Scientist: What surface does this nanobody cover on its target, the UPF0303 protein N865_04600 from Actinomycetota?

Colleague: Parts of two helices and the neighboring loops, where alanines and leucines lie among charged residues. Every structure and change in binding here is a prediction, with nothing measured.

Scientist: The target sequence is MSGRDVLDELVAQEERLVFDRFDEDTAWELGVALREAARSAGLPIAISIRRNRQRLFHAALPGSSADNEGWLARKSAVVDRYGQSSLRVGEQFRVDGKSFEADSRLDPAVFAAHGGAFPILLRGTGCIGTVAVSGLPQREDHRLVVETLEAFLAARA

The starting nanobody, numbered straight along its chain, is QVQLVESGGGSVQAGGSLRLSCAASGYLILIAAMGWFRQAPGKEREGVAALIRYIGSTYYADSVKGRFTVSLDNAKNTVYLQMNSLKPEDTALYYCAARKNVKGDLLDPEKYDYWGQGTQVTVSA

A model of the two together, with the target as the first chain:
């Protein structure tokens, strides 16, 4: 799968994984769905859901640590800034022959364009927050979030 | 909610190789691990190899360790079993299976929730 093909898929995810409404109860239910998937597979992750920078859900599973909290914050900051998933932002730099760390001119202590944070997209509005996990290789962090969102939104349709 | 479709079975001489495939579809978020099992005539179904999704940890029965490799292609949602140095004792009906959680032995067939129909592997002396 070429870098352009990966980008096309990441764009398509953001076009289809869109909420019609998103409130505190939605964040709780989505967070529980993420936690249950991770617990079932024994995944050592931490989970954060934020809306307008307010934390609406947080959970840590066995094997995660304070290092994961830093990754959650930095990946979420990328989503807050770009309105795109943290994997998509990083992949765009790579396809352009660049690196986010060297070429974004953003502080790496604050931003990390690595997979695992996805925009909470509200139909008619755009990005209102982030859903993020940290603890797996970056493409697997991303995949867990996307697969959970796909199942979550399908069940609510 | 989850469908598993195996392919790649067949006949081969001892020492040969085969690669089994298992394509998964449906509600994949329900799957925490996938495994390969086999059943020879007159014997109980036994675990061969298993893999935990996302982490990618693998597990093997002692009888196949070093000869068989389980792997996952995330883009295709397909798990593979590469079988090398095949022996007549490997002759069996091979099943792909998936489970909702990783509690307990990953090679225990009673812990698996979804099953394929099986594909025959025959190894001649």
């Amino acid at each position: 799968m070429s870098g352009r093909d990966v980008l096309d898929e990441l764009v398509a995810q953001e076009e289809r994984l869109v909420f019609d409404r998103f409130d505190e109860d939605t964040a709780w239910e989505l967070g529980v769905a993420l936690r249950e998937a991770a617990r079932s597979a024994g995944l050592p992750i931490a989970i954060s859901i934020r809306r307008n920078r307010q934390r609406l859900f947080h959970a840590a599973l066995p094997g995660s640590s304070a290092d994961n909290e830093g990754w959650l914050a930095r990946k979420s900051a990328v989503v807050d800034r770009y309105g795109q998933s943290s994997l998509r932002v990083g992949e765009q730099f790579r396809v352009d022959g660049k690196s986010f760390e060297a070429d974004s001119r953003l502080d790496p202590a604050v931003f990390a364009a690595h997979g695992g944070a996805f925009p909470i997209l509200l139909r008619g509005t755009g990005c209102i927050g982030t859903v993020a996990v940290s603890g797996l290789p970056q493409r697997e962090d991303h995949r867990l979030v996307v697969e959970t969102l796909e199942a979550f939104l399908a069940a609510r349709a | 909610q989850v469908q598993l479709v195996e392919s790649g079975g067949g006949s081969v001489q001892a020492g040969g190789s085969l690669r089994l495939s298992c394509a998964a579809s449906g509600y994949l978020i329900l799957i925490a691990a996938m495994g390969w099992f086999r059943q020879a005539p007159g014997k109980e179904r036994e675990g061969v190899a298993a893999l935990i999704r996302y982490i990618g940890s693998t597990y093997y029965a002692d009888s196949v360790k070093g000869r068989f490799t389980v792997s996952l292609d995330n883009a295709k949602n397909t798990v593979y079993l590469q079988m090398n140095s095949l022996k007549p004792e490997d002759t069996a009906l091979y099943y792909c299976a998936a489970r909702k959680n990783v509690k307990g032995d990953l090679l225990d067939p009673e812990k698996y929730d979804y099953w394929g129909q099986g594909t025959q592997v025959t190894v001649s002396a």

What does swapping the binder's isoleucine 55 to valine do?

Colleague: Ile55, in CDR2, has no contacts to assign, because the starting design has no reliable pose. Computed binding goes down. The mutant cannot be placed either, so the cause is unclear.

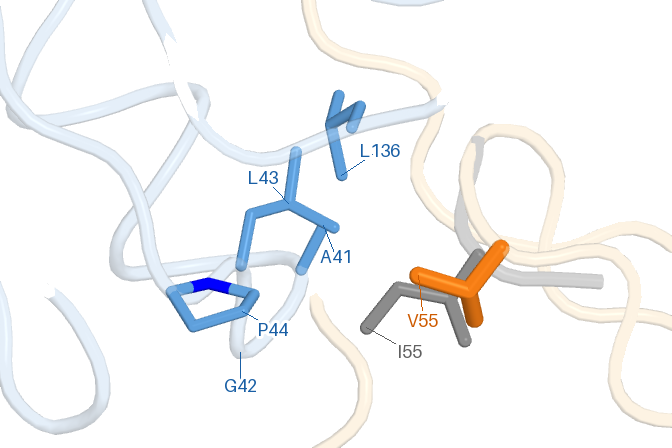
Isoleucine 55 to valine near the target's Leu43 and Pro44, with the old side chain gray, the new one orange and target residues blue. In every panel, a dashed line is a polar contact in that particular model; some don't hold up in repeat predictions, and the text doesn't count them.

Scientist: And lysine 103 to tyrosine, in CDR3?

Colleague: The partners of Lys103 are likewise unknown. This mutant is predicted to bind worse, and its pose is too uncertain to say why.

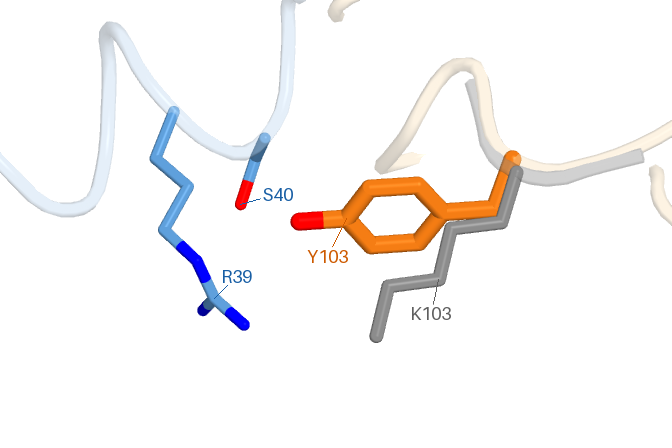
Lysine 103 to tyrosine, with the target's Arg39 and Ser40.

Scientist: What about tyrosine 27 to threonine?

Colleague: Tyr27 sits in CDR1, also without known contacts. Predicted binding is improved, and this mutant becomes the reference, the design that further swaps build on. A credible pose appears, with Thr27 grazing the target's Ala151. So light a touch suggests that shedding the bulky ring matters more than the new contact.

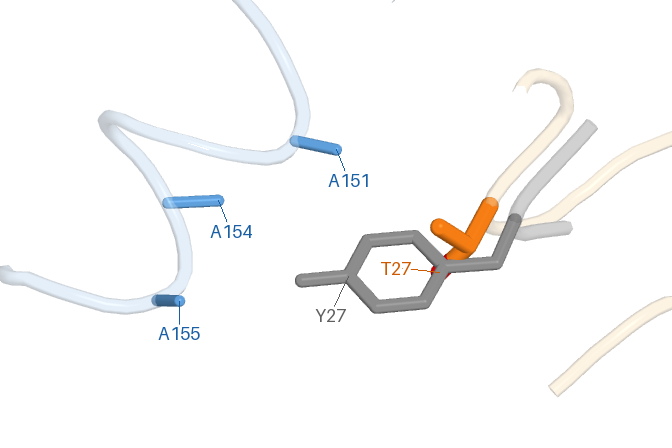
Tyrosine 27 to threonine, with the target's Ala151, Ala154 and Ala155.

Scientist: How does valine 102 to alanine fare?

Colleague: Val102, in CDR3, rests on the target's Ala41 and makes a backbone-to-backbone hydrogen bond with Ser40. The mutant is inferior by the score. Alanine keeps both interactions, so perhaps it just fills the space less well.

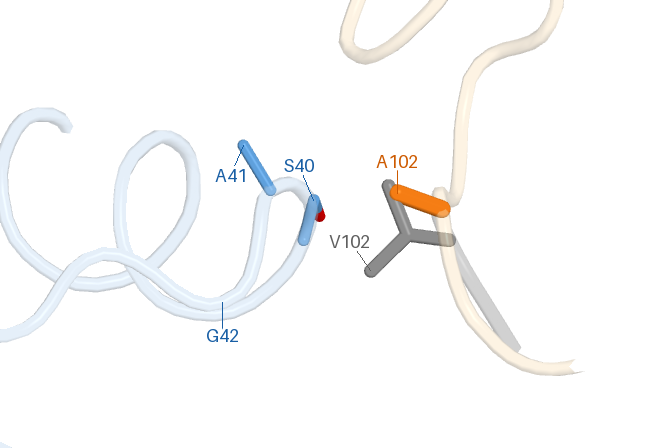
Valine 102 to alanine, with the target's Ser40, Ala41 and Gly42.

Scientist: Leucine 28 to threonine?

Colleague: Leu28, in CDR1, only brushes the target's Glu147. Computed binding goes down sharply, and the pose becomes unreliable. That faint contact hardly explains it, though leucine may help shape the loop.

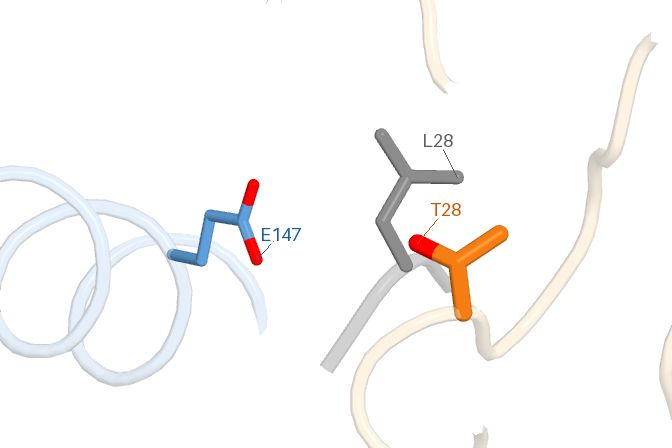
Leucine 28 to threonine, with the target's Glu147.

Scientist: What happens with tyrosine 54 to leucine?

Colleague: Tyr54, in CDR2, lies against the target's Leu43, Arg143 and Leu144 and hydrogen-bonds to Glu147. The mutant is predicted to bind far worse. No dependable pose remains, possibly because a branched side chain cannot cover this patch as a flat ring does.

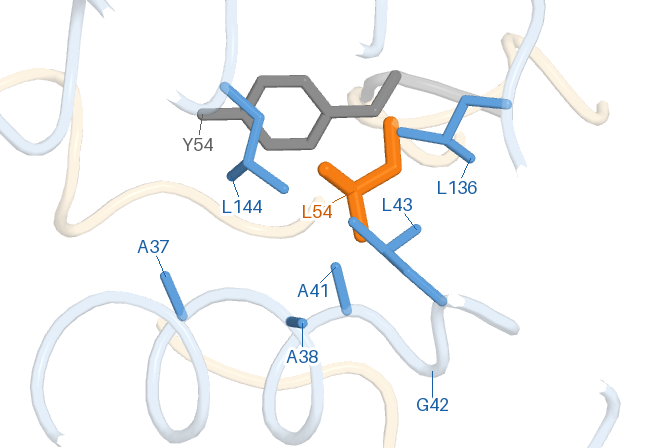
Tyrosine 54 to leucine, with target residues including Leu43, Leu136 and Leu144.

Scientist: And valine 102 to phenylalanine?

Colleague: The reference still has Val102 against the target's Ala41, with its backbone bonded to Ser40. Predicted binding is greatly reduced. The model no longer settles on a pose, and a ring probably crowds a spot where the two backbones come so close.

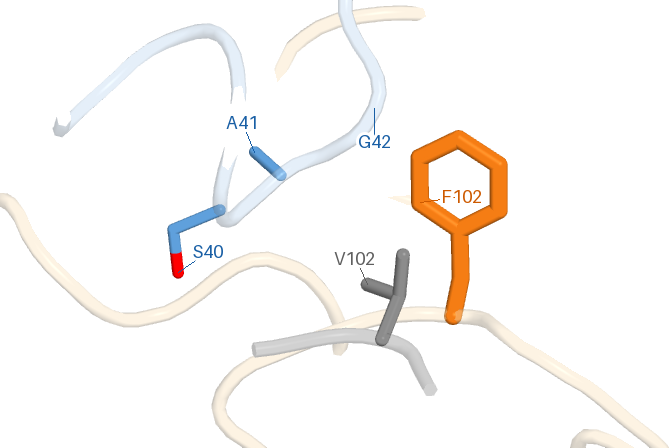
Valine 102 to phenylalanine, with the target's Ser40, Ala41 and Gly42.

Scientist: What of tyrosine 54 to phenylalanine?

Colleague: This removes the hydroxyl from the residue that bonds to the target's Glu147 and touches Leu43, Arg143 and Leu144. Computed binding goes up, making this the new reference, with Thr27 retained. Phe54 loses the hydrogen bond but keeps the packing. The ring seems to be what counts, and the hydroxyl may not repay the cost of leaving water.

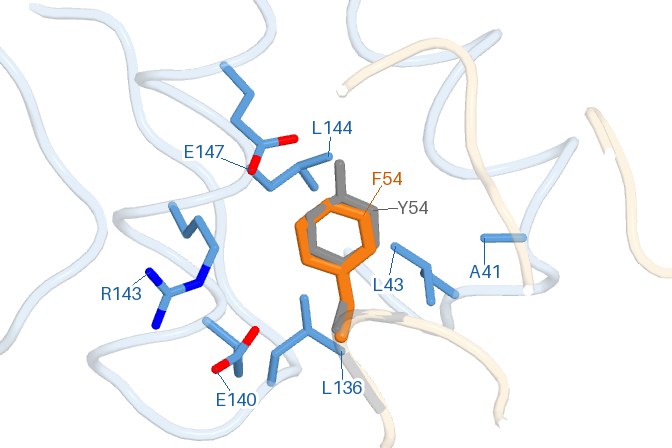
Tyrosine 54 to phenylalanine, with target residues including Leu43, Arg143, Leu144 and Glu147.

Scientist: Leucine 106 to serine?

Colleague: Leu106, in CDR3, has no consistent contact with the target. Predicted binding is essentially unchanged, so the reference stays. Serine finds no steady partner either, as fits a position outside the interface, although the binder's Asn101 stops packing against the target's Ser40.

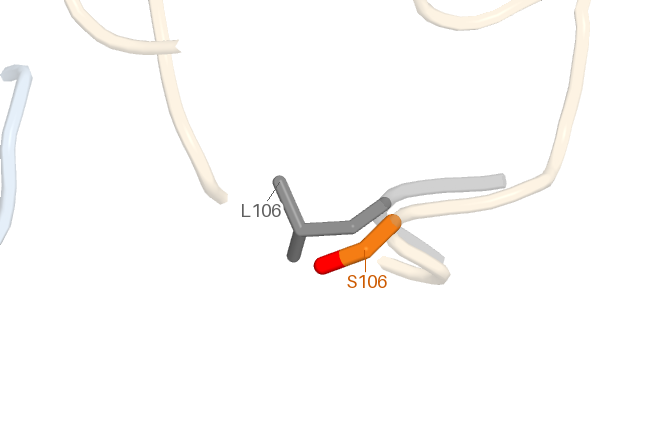
Leucine 106 to serine, with no target residue near enough to draw.

Scientist: How about asparagine 101 to isoleucine?

Colleague: In the reference, Asn101 leans on the target's Ser40. By the score, the mutant is inferior. Ile101 hardly reaches that serine, but the previous mutant loses this packing at no clear cost. A branched, greasy side chain may simply suit this loop or its polar neighbor less well.

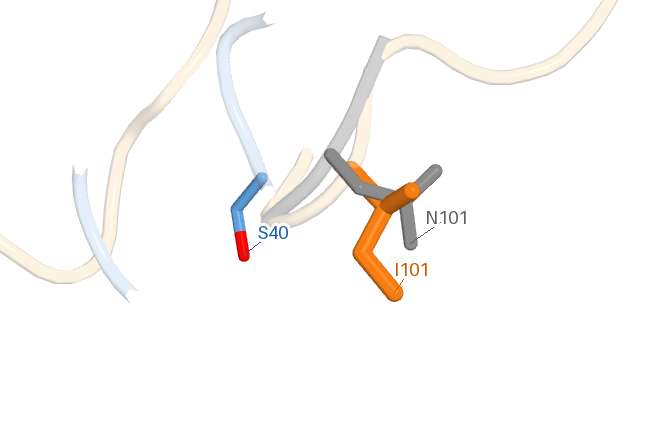
Asparagine 101 to isoleucine, with the target's Ser40.

Scientist: Leucine 28 to tyrosine?

Colleague: Leu28 still has just its glancing contact with the target's Glu147. This mutant is predicted to bind much worse. Tyr28 lies against Glu150, Ala151 and Ala154, further along the helix, so the added contacts may come at the price of a less favorable seating.

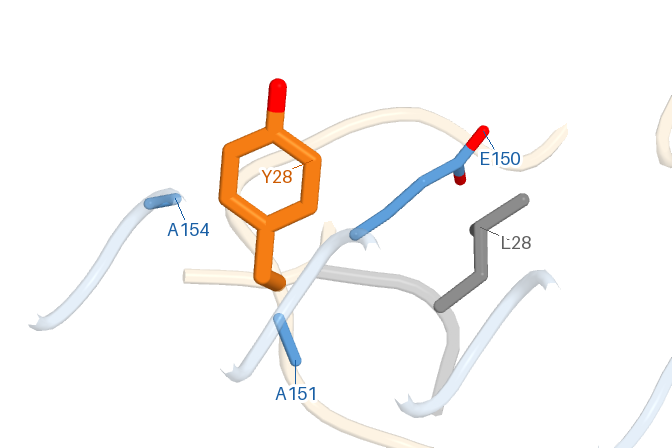
Leucine 28 to tyrosine, with the target's Glu150, Ala151 and Ala154.

Scientist: And next door, isoleucine 29 to phenylalanine?

Colleague: Ile29 spans both target helices, touching Ala37 on one and Glu147 and Thr148 on the other. Computed binding goes down steeply. The pose is now uncertain, and the ring is probably too large for that niche.

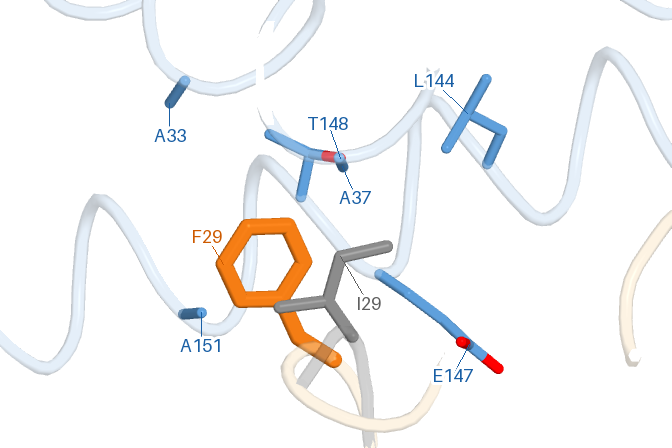
Isoleucine 29 to phenylalanine, with target residues including Ala37, Glu147 and Thr148.

Scientist: What does isoleucine 52 to glutamine do?

Colleague: Ile52, in CDR2, just skims the target's Ala41. The mutant is superior by the score and takes over as the reference, keeping Thr27 and Phe54. Gln52 hydrogen-bonds to the backbone of Ala41. Its longer, polar side chain plausibly satisfies a group at the helix end that isoleucine cannot.

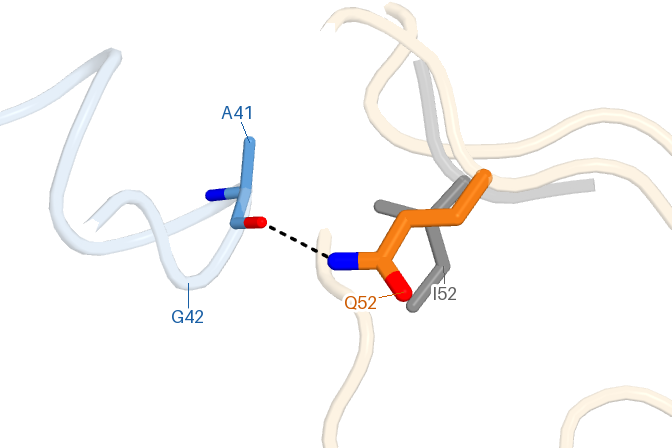
Isoleucine 52 to glutamine, with the target's Ala41 and Gly42.

Scientist: Leucine 28 to serine?

Colleague: Here too, Leu28 makes only light contact with the target's Glu147. Predicted binding is heavily reduced. Ser28 grazes Ala151 and Ala154, while the binder's Ile29 loses its packing on Ala37 and Glu147. With threonine, tyrosine and serine all costly, I infer that leucine holds CDR1 in a shape that seats its neighbor.

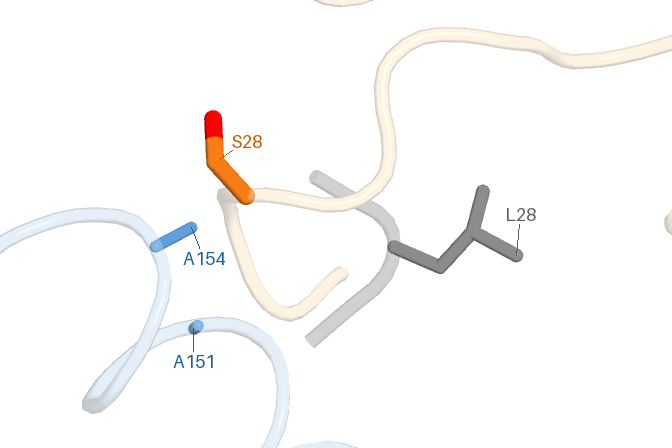
Leucine 28 to serine, with the target's Ala151 and Ala154.

Scientist: And arginine 53 to lysine?

Colleague: Arg53, in CDR2, forms a salt bridge with the target's Glu147. Predicted binding is about the same, and the reference keeps arginine. Lys53 preserves the bridge and gains packing and a backbone hydrogen bond with the target's Arg143. However, it brings two positive charges close, and the binder's Gln52 loses its bond to Ala41. These effects may cancel.

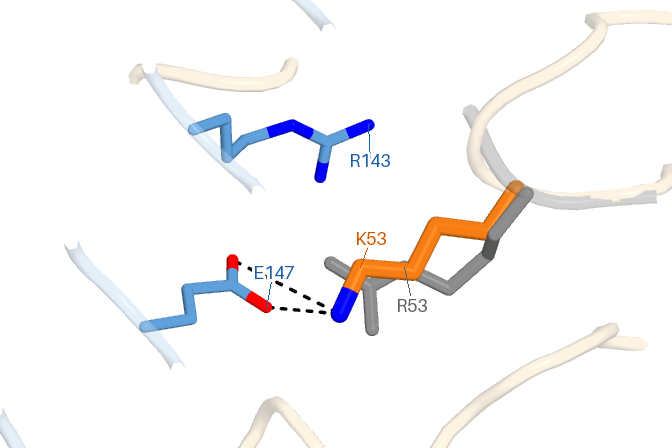
Arginine 53 to lysine, with the target's Arg143 and Glu147.

Scientist: Which design comes out best overall?

Colleague: The one combining tyrosine 27 to threonine, tyrosine 54 to phenylalanine and isoleucine 52 to glutamine. It is predicted to bind far better than the start, though its modelled interface is only moderately certain. Its sequence is QVQLVESGGGSVQAGGSLRLSCAASGTLILIAAMGWFRQAPGKEREGVAALQRFIGSTYYADSVKGRFTVSLDNAKNTVYLQMNSLKPEDTALYYCAARKNVKGDLLDPEKYDYWGQGTQVTVSA

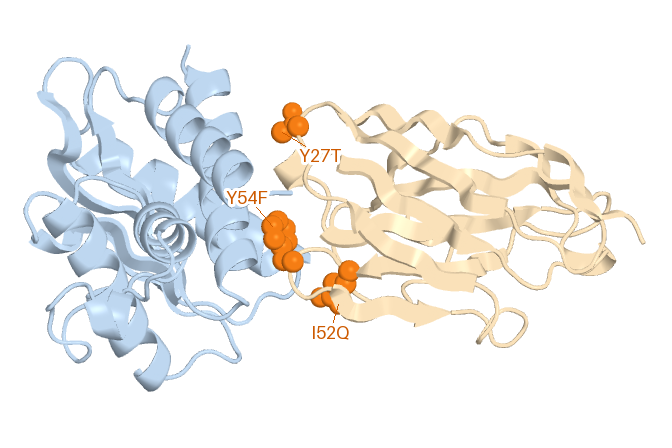
The whole final complex, with the target pale blue, the binder pale orange and the side chains that differ from the start as orange spheres.

Scientist: So what does this target want from a binder?

Colleague: The predictions favor close-fitting hydrophobic side chains with a few polar anchors. In CDR2, that means a ring without a hydroxyl at 54, against the target's Leu43, Leu136, Arg143 and Leu144, with the binder's Ile55 also on Leu43. They favor glutamine at 52, reaching the Ala41 backbone, and either arginine or lysine at 53, facing Glu147.

In CDR1, they favor threonine over tyrosine at 27, leucine at 28, and isoleucine at 29 against the target's Ala37 and Glu147. In CDR3, asparagine at 101 and valine at 102 suit the target's Ser40 and Ala41, while 106 tolerates serine. The binder's Ala32 also meets Ala41, and its framework Asn74 meets Glu140 and Arg143, but neither position is tested.

Above all, the predictions argue against phenylalanine at 29 or 102, losing the ring at 54, and replacing Leu28 just because it seems to touch so little.